The target offers a binder a mixed surface: oily side chains sit close to both acidic and basic ones, next to a strand whose backbone can pair with a partner. A binder has to cover the oily parts without stranding a charge. The target is the Pcc1-like subunit of the KEOPS complex from Thermoplasmata, and the binder is a nanobody. All poses and binding changes described here were computed by a model that judges the interface; none was measured in the lab.

Target sequence: MQAIFNLKFKSKEQAEIILKALSPEINKYIPKTKIEITQKEEDIILSITSSQISSLRAACNSYLRWIYTAISVSEIQQ

Starting nanobody: QVQLVESGGGLVQAGGSLRLSCAASRRSSGLKAMAWFRQAPGKEREFVAKIHLKRDIRTYGDSVKGRFTISRDNAEYLVYLQMDSLKPEDTAVYYCAATLRNYLGTRERYFDYWGQGTQVTVSS

Folding the sequences together gives this model.
Amino acid sequence: MQAIFNLKFKSKEQAEIILKALSPEINKYIPKTKIEITQKEEDIILSITSSQISSLRAACNSYLRWIYTAISVSEIQQ
Amino acid sequence: QVQLVESGGGLVQAGGSLRLSCAASRRSSGLKAMAWFRQAPGKEREFVAKIHLKRDIRTYGDSVKGRFTISRDNAEYLVYLQMDSLKPEDTAVYYCAATLRNYLGTRERYFDYWGQGTQVTVSS
């Protein structure tokens, strides 16, 4: 089971700030779940794969929460 | 203190495959991630792929997504780059890099250790 998020940011610099802000989320273990990231300039593709729907939901919620927060902070700072 | 040794480079025809290996010294405790970068003549060094050693989170540059696969040996700090569907534009010196930082991004300045590089040449 897989969820794919295509995220477009204002710039490559913003995308890299978002990736750095996701670093605390790396520390959270979610069983039977694989995370893949692709970056193309200002675009980030986040792919989450899990054999369990509950793990997939938990991972999606966790990463999306961090991403929304990071976007809000980065736009204040410009 | 950490030594990275690349291997597996060479000459291959377009459409072919090649597998690179990078071994970190056994006294490389504290490494959080290992990555591949590449530099073609006259160009800036470019991010290729990264794997987080504890969480197995994998990051790819767009130009290689779907063609390259990064992986690691379960028991060692040994990382592989499987390169499939190779193109002439993949011709470069490929560098292994490693970081002590819990860093998800792709900027080379955040990588603390670097190998000497291995040449990959893709002929048409």

Residues are numbered sequentially along each chain, not by an antibody scheme. On the target, E16, L19 and K20 lie on a helix, L22 and S23 in the loop after it, P24 and E25 at the start of the next helix, and I35 to K40 along a strand. Each mutant was built from the best design so far.

## Mutant 1: N102→S

This substitution, in the binder's CDR3, was predicted to boost binding plainly, and it was carried forward. The starting design had no pose clear enough to show what N102 did. In the new model, S102 lay against the target's S23 and hydrogen-bonded to E25. A small hydroxyl side chain probably suits this polar spot.

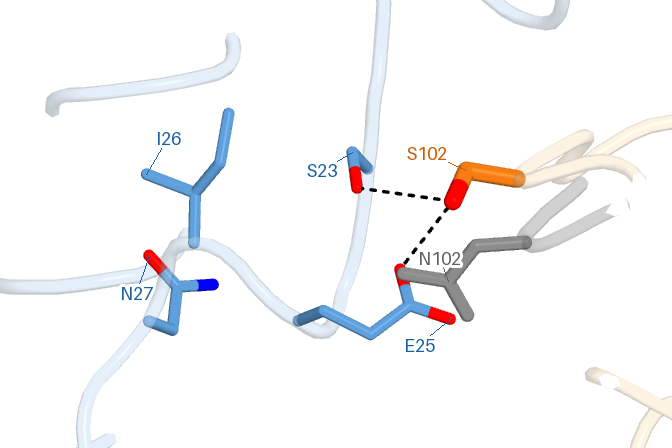
Close-up of N102→S, with the old side chain gray, the new one orange, and the target's S23, E25, I26 and N27 blue. Here and below, any dashes link polar atoms that lie close in one sampled model; the text counts only contacts that most of the models share.

## Mutant 2: R55→Q, I57→M, T59→L, R107→G

Three substitutions in CDR2 and one in CDR3 were together predicted to diminish binding greatly, so the best design so far was kept. There, R55 hydrogen-bonded to the backbone of N27 and lay on Y29, I57 covered P24, I35 and Y63, T59 touched I37, and R107 formed a salt bridge with E16. The mutant gave no reliable pose. Glycine cannot answer the charge of E16, which may have contributed, but the four effects cannot be separated.

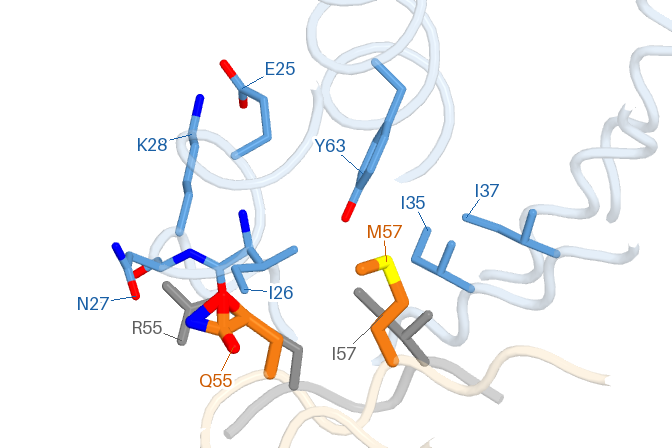
Close-up of R55→Q and I57→M, with the target's E25, I26, N27, K28, I35, I37 and Y63.

## Mutant 3: S102→N, Y103→E, L104→F, R107→S

These four CDR3 substitutions, one of them undoing the change at 102, were predicted to weaken binding severely and were dropped. The best design so far had S102 at S23 and E25, Y103 hydrogen-bonded to E16 and resting on K20, L104 among L19, L22 and P24, and R107 paired with E16. None of this could be placed with confidence afterwards. Y103→E set a negative charge near E16 while R107→S removed a positive one, a likely but unproven source of trouble.

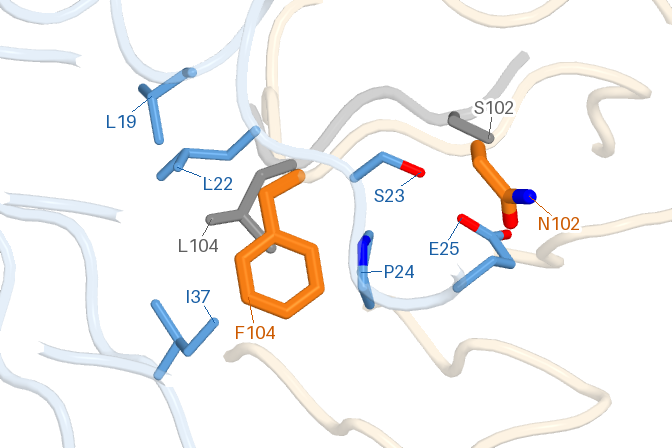
Close-up of L104→F and S102→N, the mutant laid onto the earlier design's pose, with the target's L19, L22, S23, P24, E25 and I37.

## Mutant 4: H52→L

Changing this CDR2 residue was predicted to diminish binding by a wide margin, and H52 stayed. Histidine had rested on P24 and E25 and hydrogen-bonded to E25. With leucine the model no longer settled on a pose. Leucine can cover the proline but offers nothing polar to the glutamate, which probably explains at least part of the loss.

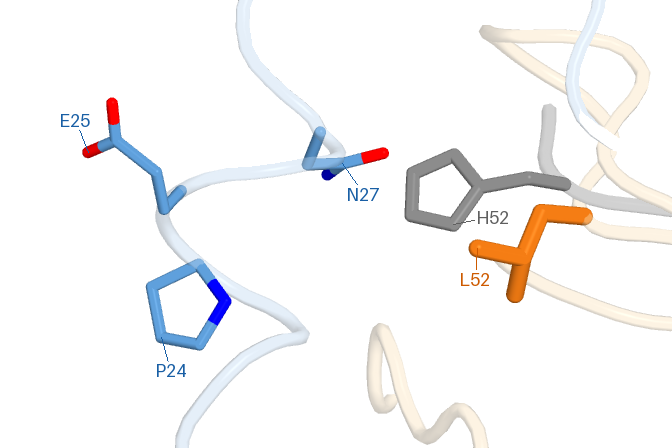
Close-up of H52→L, with the target's P24, E25 and N27.

## Mutant 5: R58→L, L104→R, G105→M, Y110→K

One substitution in CDR2 and three in CDR3 were jointly predicted to cost a great deal of binding; none was kept. R58 had paired with I35 and I37 through its backbone, L104 had filled the oily patch of L19, L22 and P24, G105 had just grazed L19 and Q39, and Y110 had bonded to K20. No dependable pose remained. L104→R put a charge among oily residues and Y110→K set lysine near lysine, both plausible faults, though the blame cannot be divided.

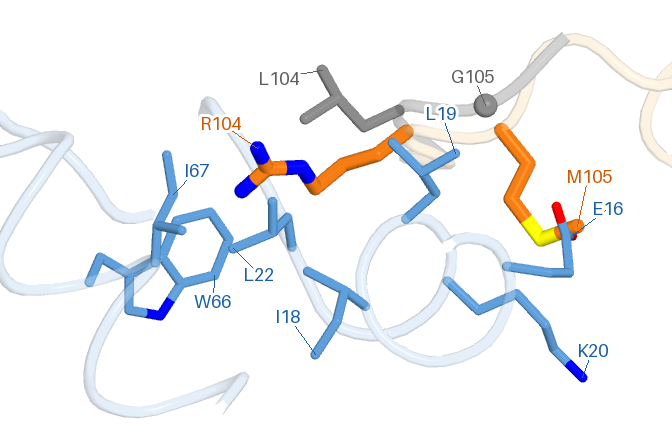
Close-up of L104→R and G105→M, the mutant laid onto the earlier design's pose, with the target's E16, I18, L19, K20, L22, W66 and I67.

## Mutant 6: G105→V

On its own, this CDR3 substitution was predicted to diminish binding heavily, and the glycine was retained. G105 had made only slight contact with L19 and Q39, so little was lost in side-chain contact. The likelier problem is the added bulk where the binder passes close to the target. The interface could not be modelled with confidence once valine was in place.

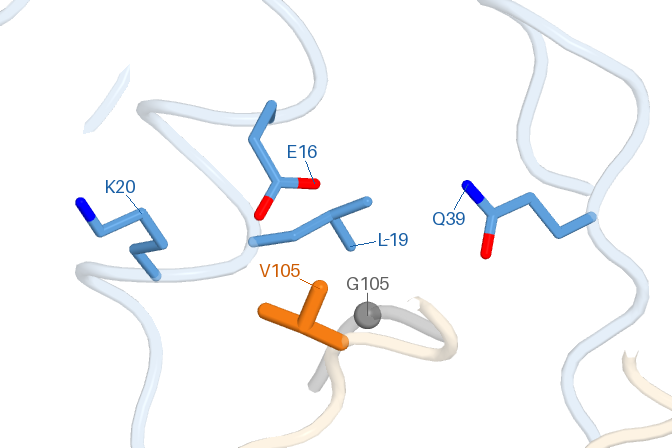
Close-up of G105→V, the mutant laid onto the earlier design's pose, with the target's E16, L19, K20 and Q39.

## Mutant 7: R55→Q

Tested alone, this CDR2 substitution was predicted to weaken binding drastically, and R55 stayed. The arginine side chain had hydrogen-bonded to the backbone of N27 and lain against Y29. Glutamine can also hydrogen-bond, but it is shorter and uncharged, so it may not replace both contacts. Its pose was too uncertain to tell.

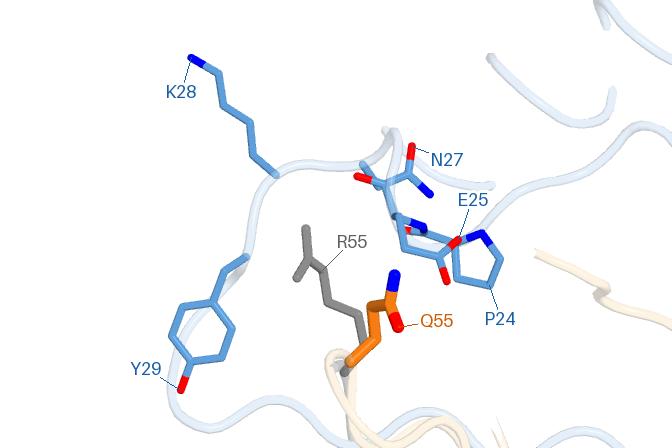
Close-up of R55→Q, the mutant laid onto the earlier design's pose, with the target's P24, E25, N27, K28 and Y29.

## Mutant 8: Y110→I

Here, late in CDR3, the swap was predicted to reduce binding greatly, so the tyrosine was kept. Y110 had both covered K20 and hydrogen-bonded to it. Isoleucine has neither an aromatic ring nor a hydroxyl to offer a lysine, a reasonable explanation for the loss. No trustworthy pose came with it.

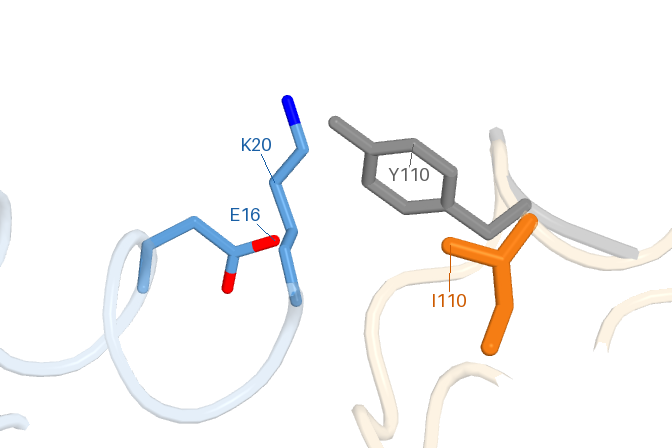
Close-up of Y110→I, the mutant laid onto the earlier design's pose, with the target's E16 and K20.

## Mutant 9: Y103→I

A large drop in binding was predicted for this CDR3 substitution, and Y103 remained. The tyrosine had hydrogen-bonded to E16 and lain over both E16 and K20. Isoleucine brings no polar group to a spot flanked by two charges, which probably counts against it. Where it would sit was left unresolved.

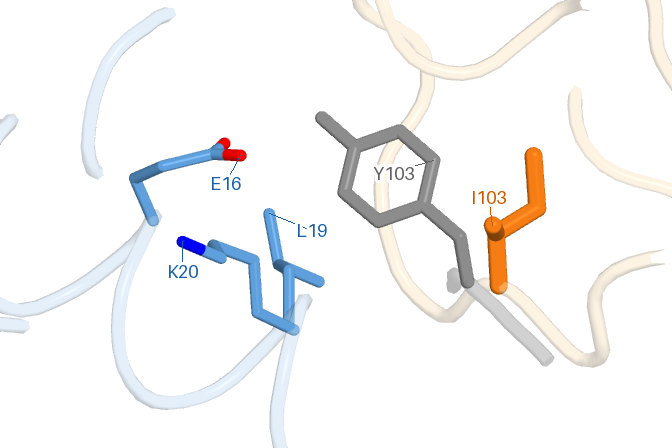
Close-up of Y103→I, the mutant laid onto the earlier design's pose, with the target's E16, L19 and K20.

## Mutant 10: I57→L

Exchanging one oily CDR2 side chain for another was predicted to diminish binding strongly, and I57 was kept. It had been nestled against P24, I35 and Y63. Leucine is equally greasy and the same size, so polarity cannot account for the result. Shape may matter here, but without a confident pose the contacts do not settle it.

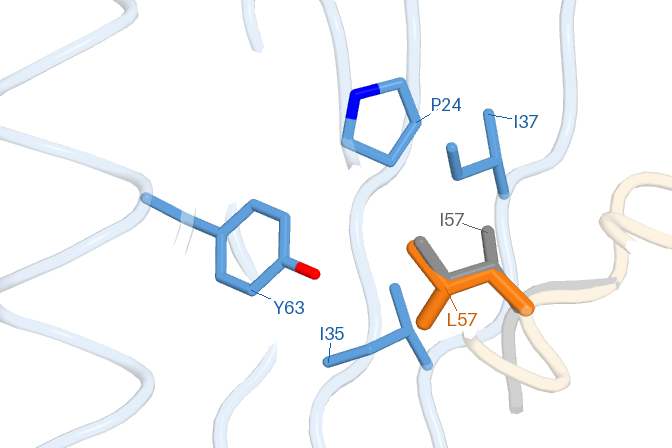
Close-up of I57→L, the mutant laid onto the earlier design's pose, with the target's P24, I35, I37 and Y63.

## Mutant 11: Y103→K

Lysine at this CDR3 position was predicted to lower binding very markedly, and the best design so far stood. Y103 had touched E16 and K20. Lysine might have paired with E16, but it also brings a positive charge towards K20, and that repulsion is a likely cost. The model gave no firm placement for it.

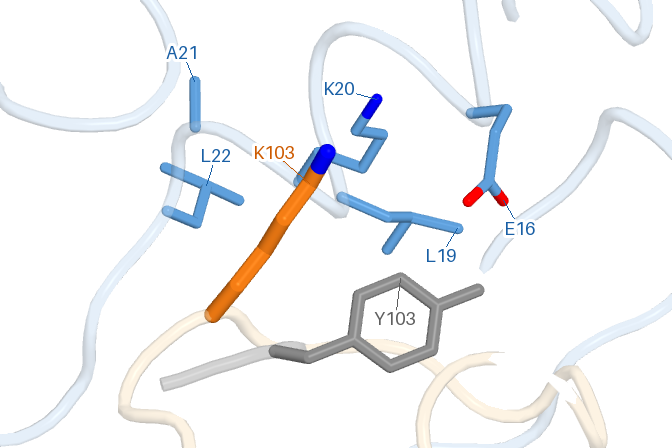
Close-up of Y103→K, the mutant laid onto the earlier design's pose, with the target's E16, L19, K20, A21 and L22.

## Mutant 12: Y103→D

Aspartate at the same position was predicted to boost binding greatly, and D103 was carried forward. It gave up the tyrosine's contacts with E16 but stayed against K20, whose positive charge its own negative charge probably suits. Elsewhere, K32 in CDR1 gained a salt bridge with E25, and D62 paired with Q39 through the backbone. H52 lost its hydrogen bond to E25, Y110 its bond to K20, and S102 its packing on S23. R101 now sat near K20, an unfavorable pairing of like charges.

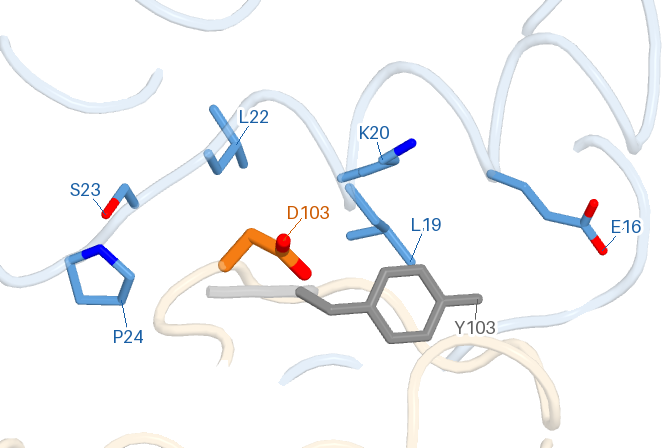
Close-up of Y103→D, with the target's E16, L19, K20, L22, S23 and P24.

## Mutant 13: T99→I

This substitution at the start of CDR3 was predicted to diminish binding severely, and T99 was kept. The threonine had made no steady contact with the target, and the mutant had no reliable pose. The contacts therefore do not explain the loss.

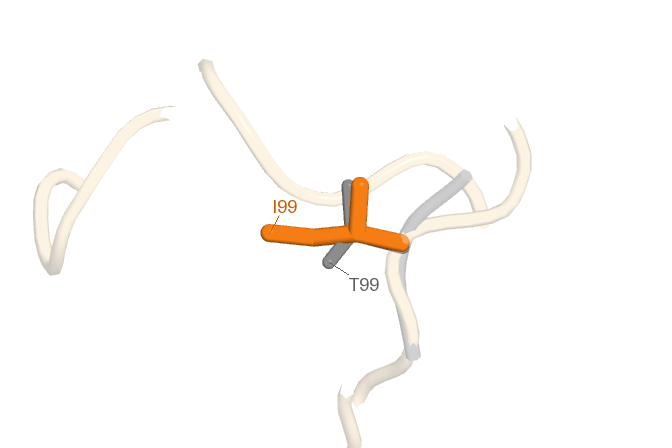
Close-up of T99→I, the mutant laid onto the earlier design's pose, with no target residue close enough to be drawn.

## Mutant 14: T59→E

Glutamate at this CDR2 position was predicted to weaken binding greatly, so T59 stayed. Threonine had rested on I37, a strand residue. A full charge beside an oily side chain is a probable misfit, though the new arrangement could not be modelled confidently.

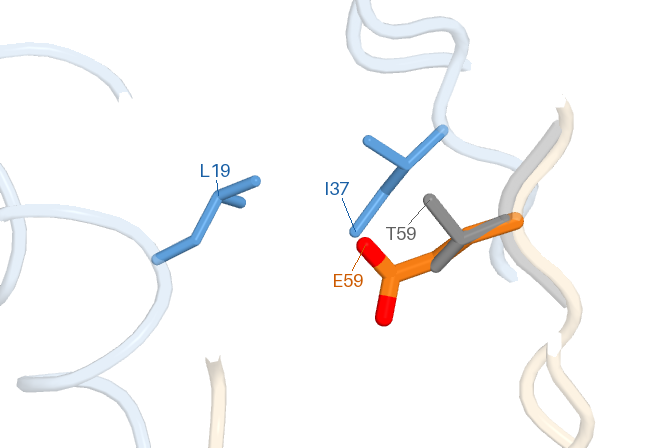
Close-up of T59→E, the mutant laid onto the earlier design's pose, with the target's L19 and I37.

## Mutant 15: K54→R, T59→F, L104→I, R107→N

Two CDR2 and two CDR3 substitutions were together predicted to diminish binding by a large amount, and all were dropped. In the best design so far, K54 lay on E25, T59 on I37, and L104 on L19, L22 and P24, while R107 was paired with E16. The mutant lacked a clear pose. Losing the positive charge opposite E16 may have hurt, but no single change can be blamed.

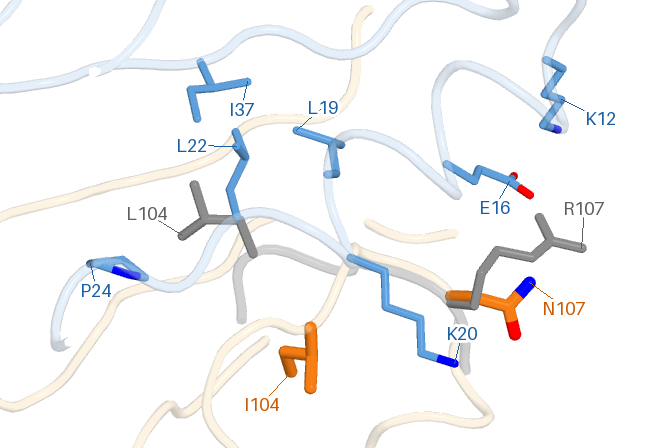
Close-up of L104→I and R107→N, the mutant laid onto the earlier design's pose, with the target's K12, E16, L19, K20, L22, P24 and I37.

## Mutant 16: L100→N

This CDR3 substitution was predicted to leave binding about unchanged, and it was not adopted. Neither L100 nor N100 made steady contact with the target, which fits the flat result.

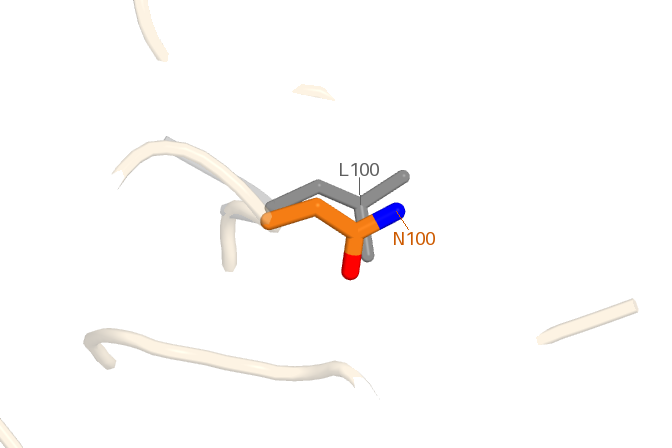
Close-up of L100→N, with no target residue close enough to be drawn.

## Mutant 17: S28→A, T59→I, L100→N, R101→H

This set, spanning CDR1, CDR2 and CDR3, was predicted to boost binding plainly, and all four were carried forward. I59 still covered I37, now with an oilier side chain, and H101 only grazed K20, where R101 had set like charges together. Positions 28 and 100 touched nothing steadily. K54 and D103 gained salt bridges with E25 and K20, and the backbone of S102 hydrogen-bonded to S23. Easing the repulsion at K20 may have helped, but the gain belongs to the group; only L100→N had been tried alone, with little effect.

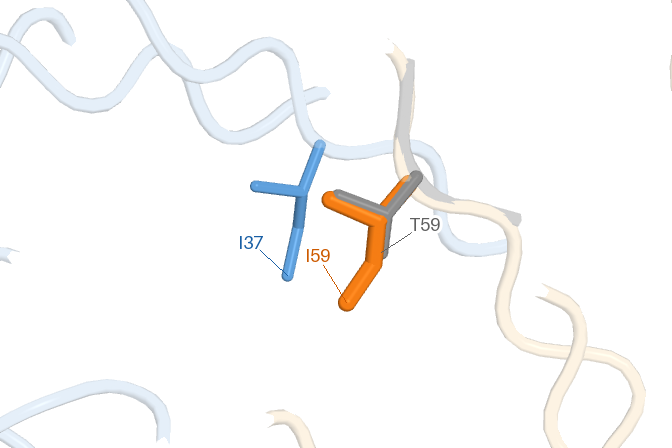
Close-up of T59→I, with the target's I37.

## The final design

The last mutant was the best overall. It carries S28→A, T59→I, L100→N, R101→H, N102→S and Y103→D, and was predicted to bind far better than the starting nanobody, with a confidently modelled interface.

Final sequence: QVQLVESGGGLVQAGGSLRLSCAASRRASGLKAMAWFRQAPGKEREFVAKIHLKRDIRIYGDSVKGRFTISRDNAEYLVYLQMDSLKPEDTAVYYCAATNHSDLGTRERYFDYWGQGTQVTVSS

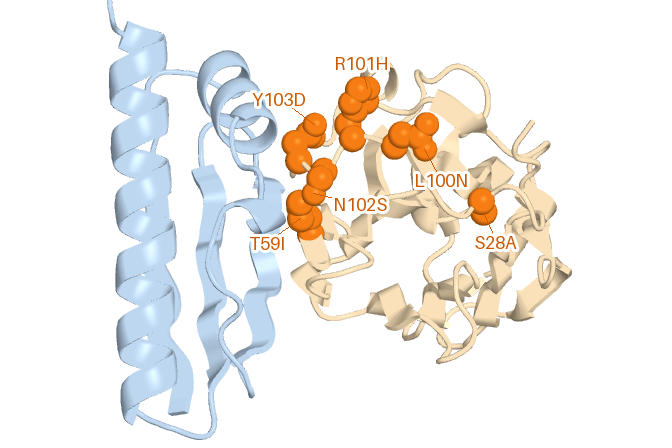
The whole final complex, target pale blue and binder pale orange, with the side chains that differ from the start as orange spheres.

## What this target wants from a binder

The predictions favor matching each charge on the target with its opposite. E25 is met by K32 and K54, with S102 adding a hydrogen bond, and E16 by R107. Every mutant that lost R107 did badly, but always alongside other changes. At K20, aspartate at 103 was favored over tyrosine, isoleucine and lysine; glutamate failed only within a group, so it remains open. Y110 should stay aromatic there, since isoleucine alone was costly.

The oily patches want close-fitting, uncharged side chains. I57 serves P24, I35 and Y63, and even leucine was a poor substitute. L104 covers L19, L22 and P24, though its replacements were only tried in groups. Position 59, facing I37, tolerates threonine or isoleucine but not glutamate; leucine and phenylalanine were never tested alone.

H52 and R55 are best left alone beside P24, E25 and N27. G105 should stay small. Backbone pairing by R58, Y60 and D62 along I35 to Q39 is worth preserving. T99 also merits caution, although its contacts do not show why.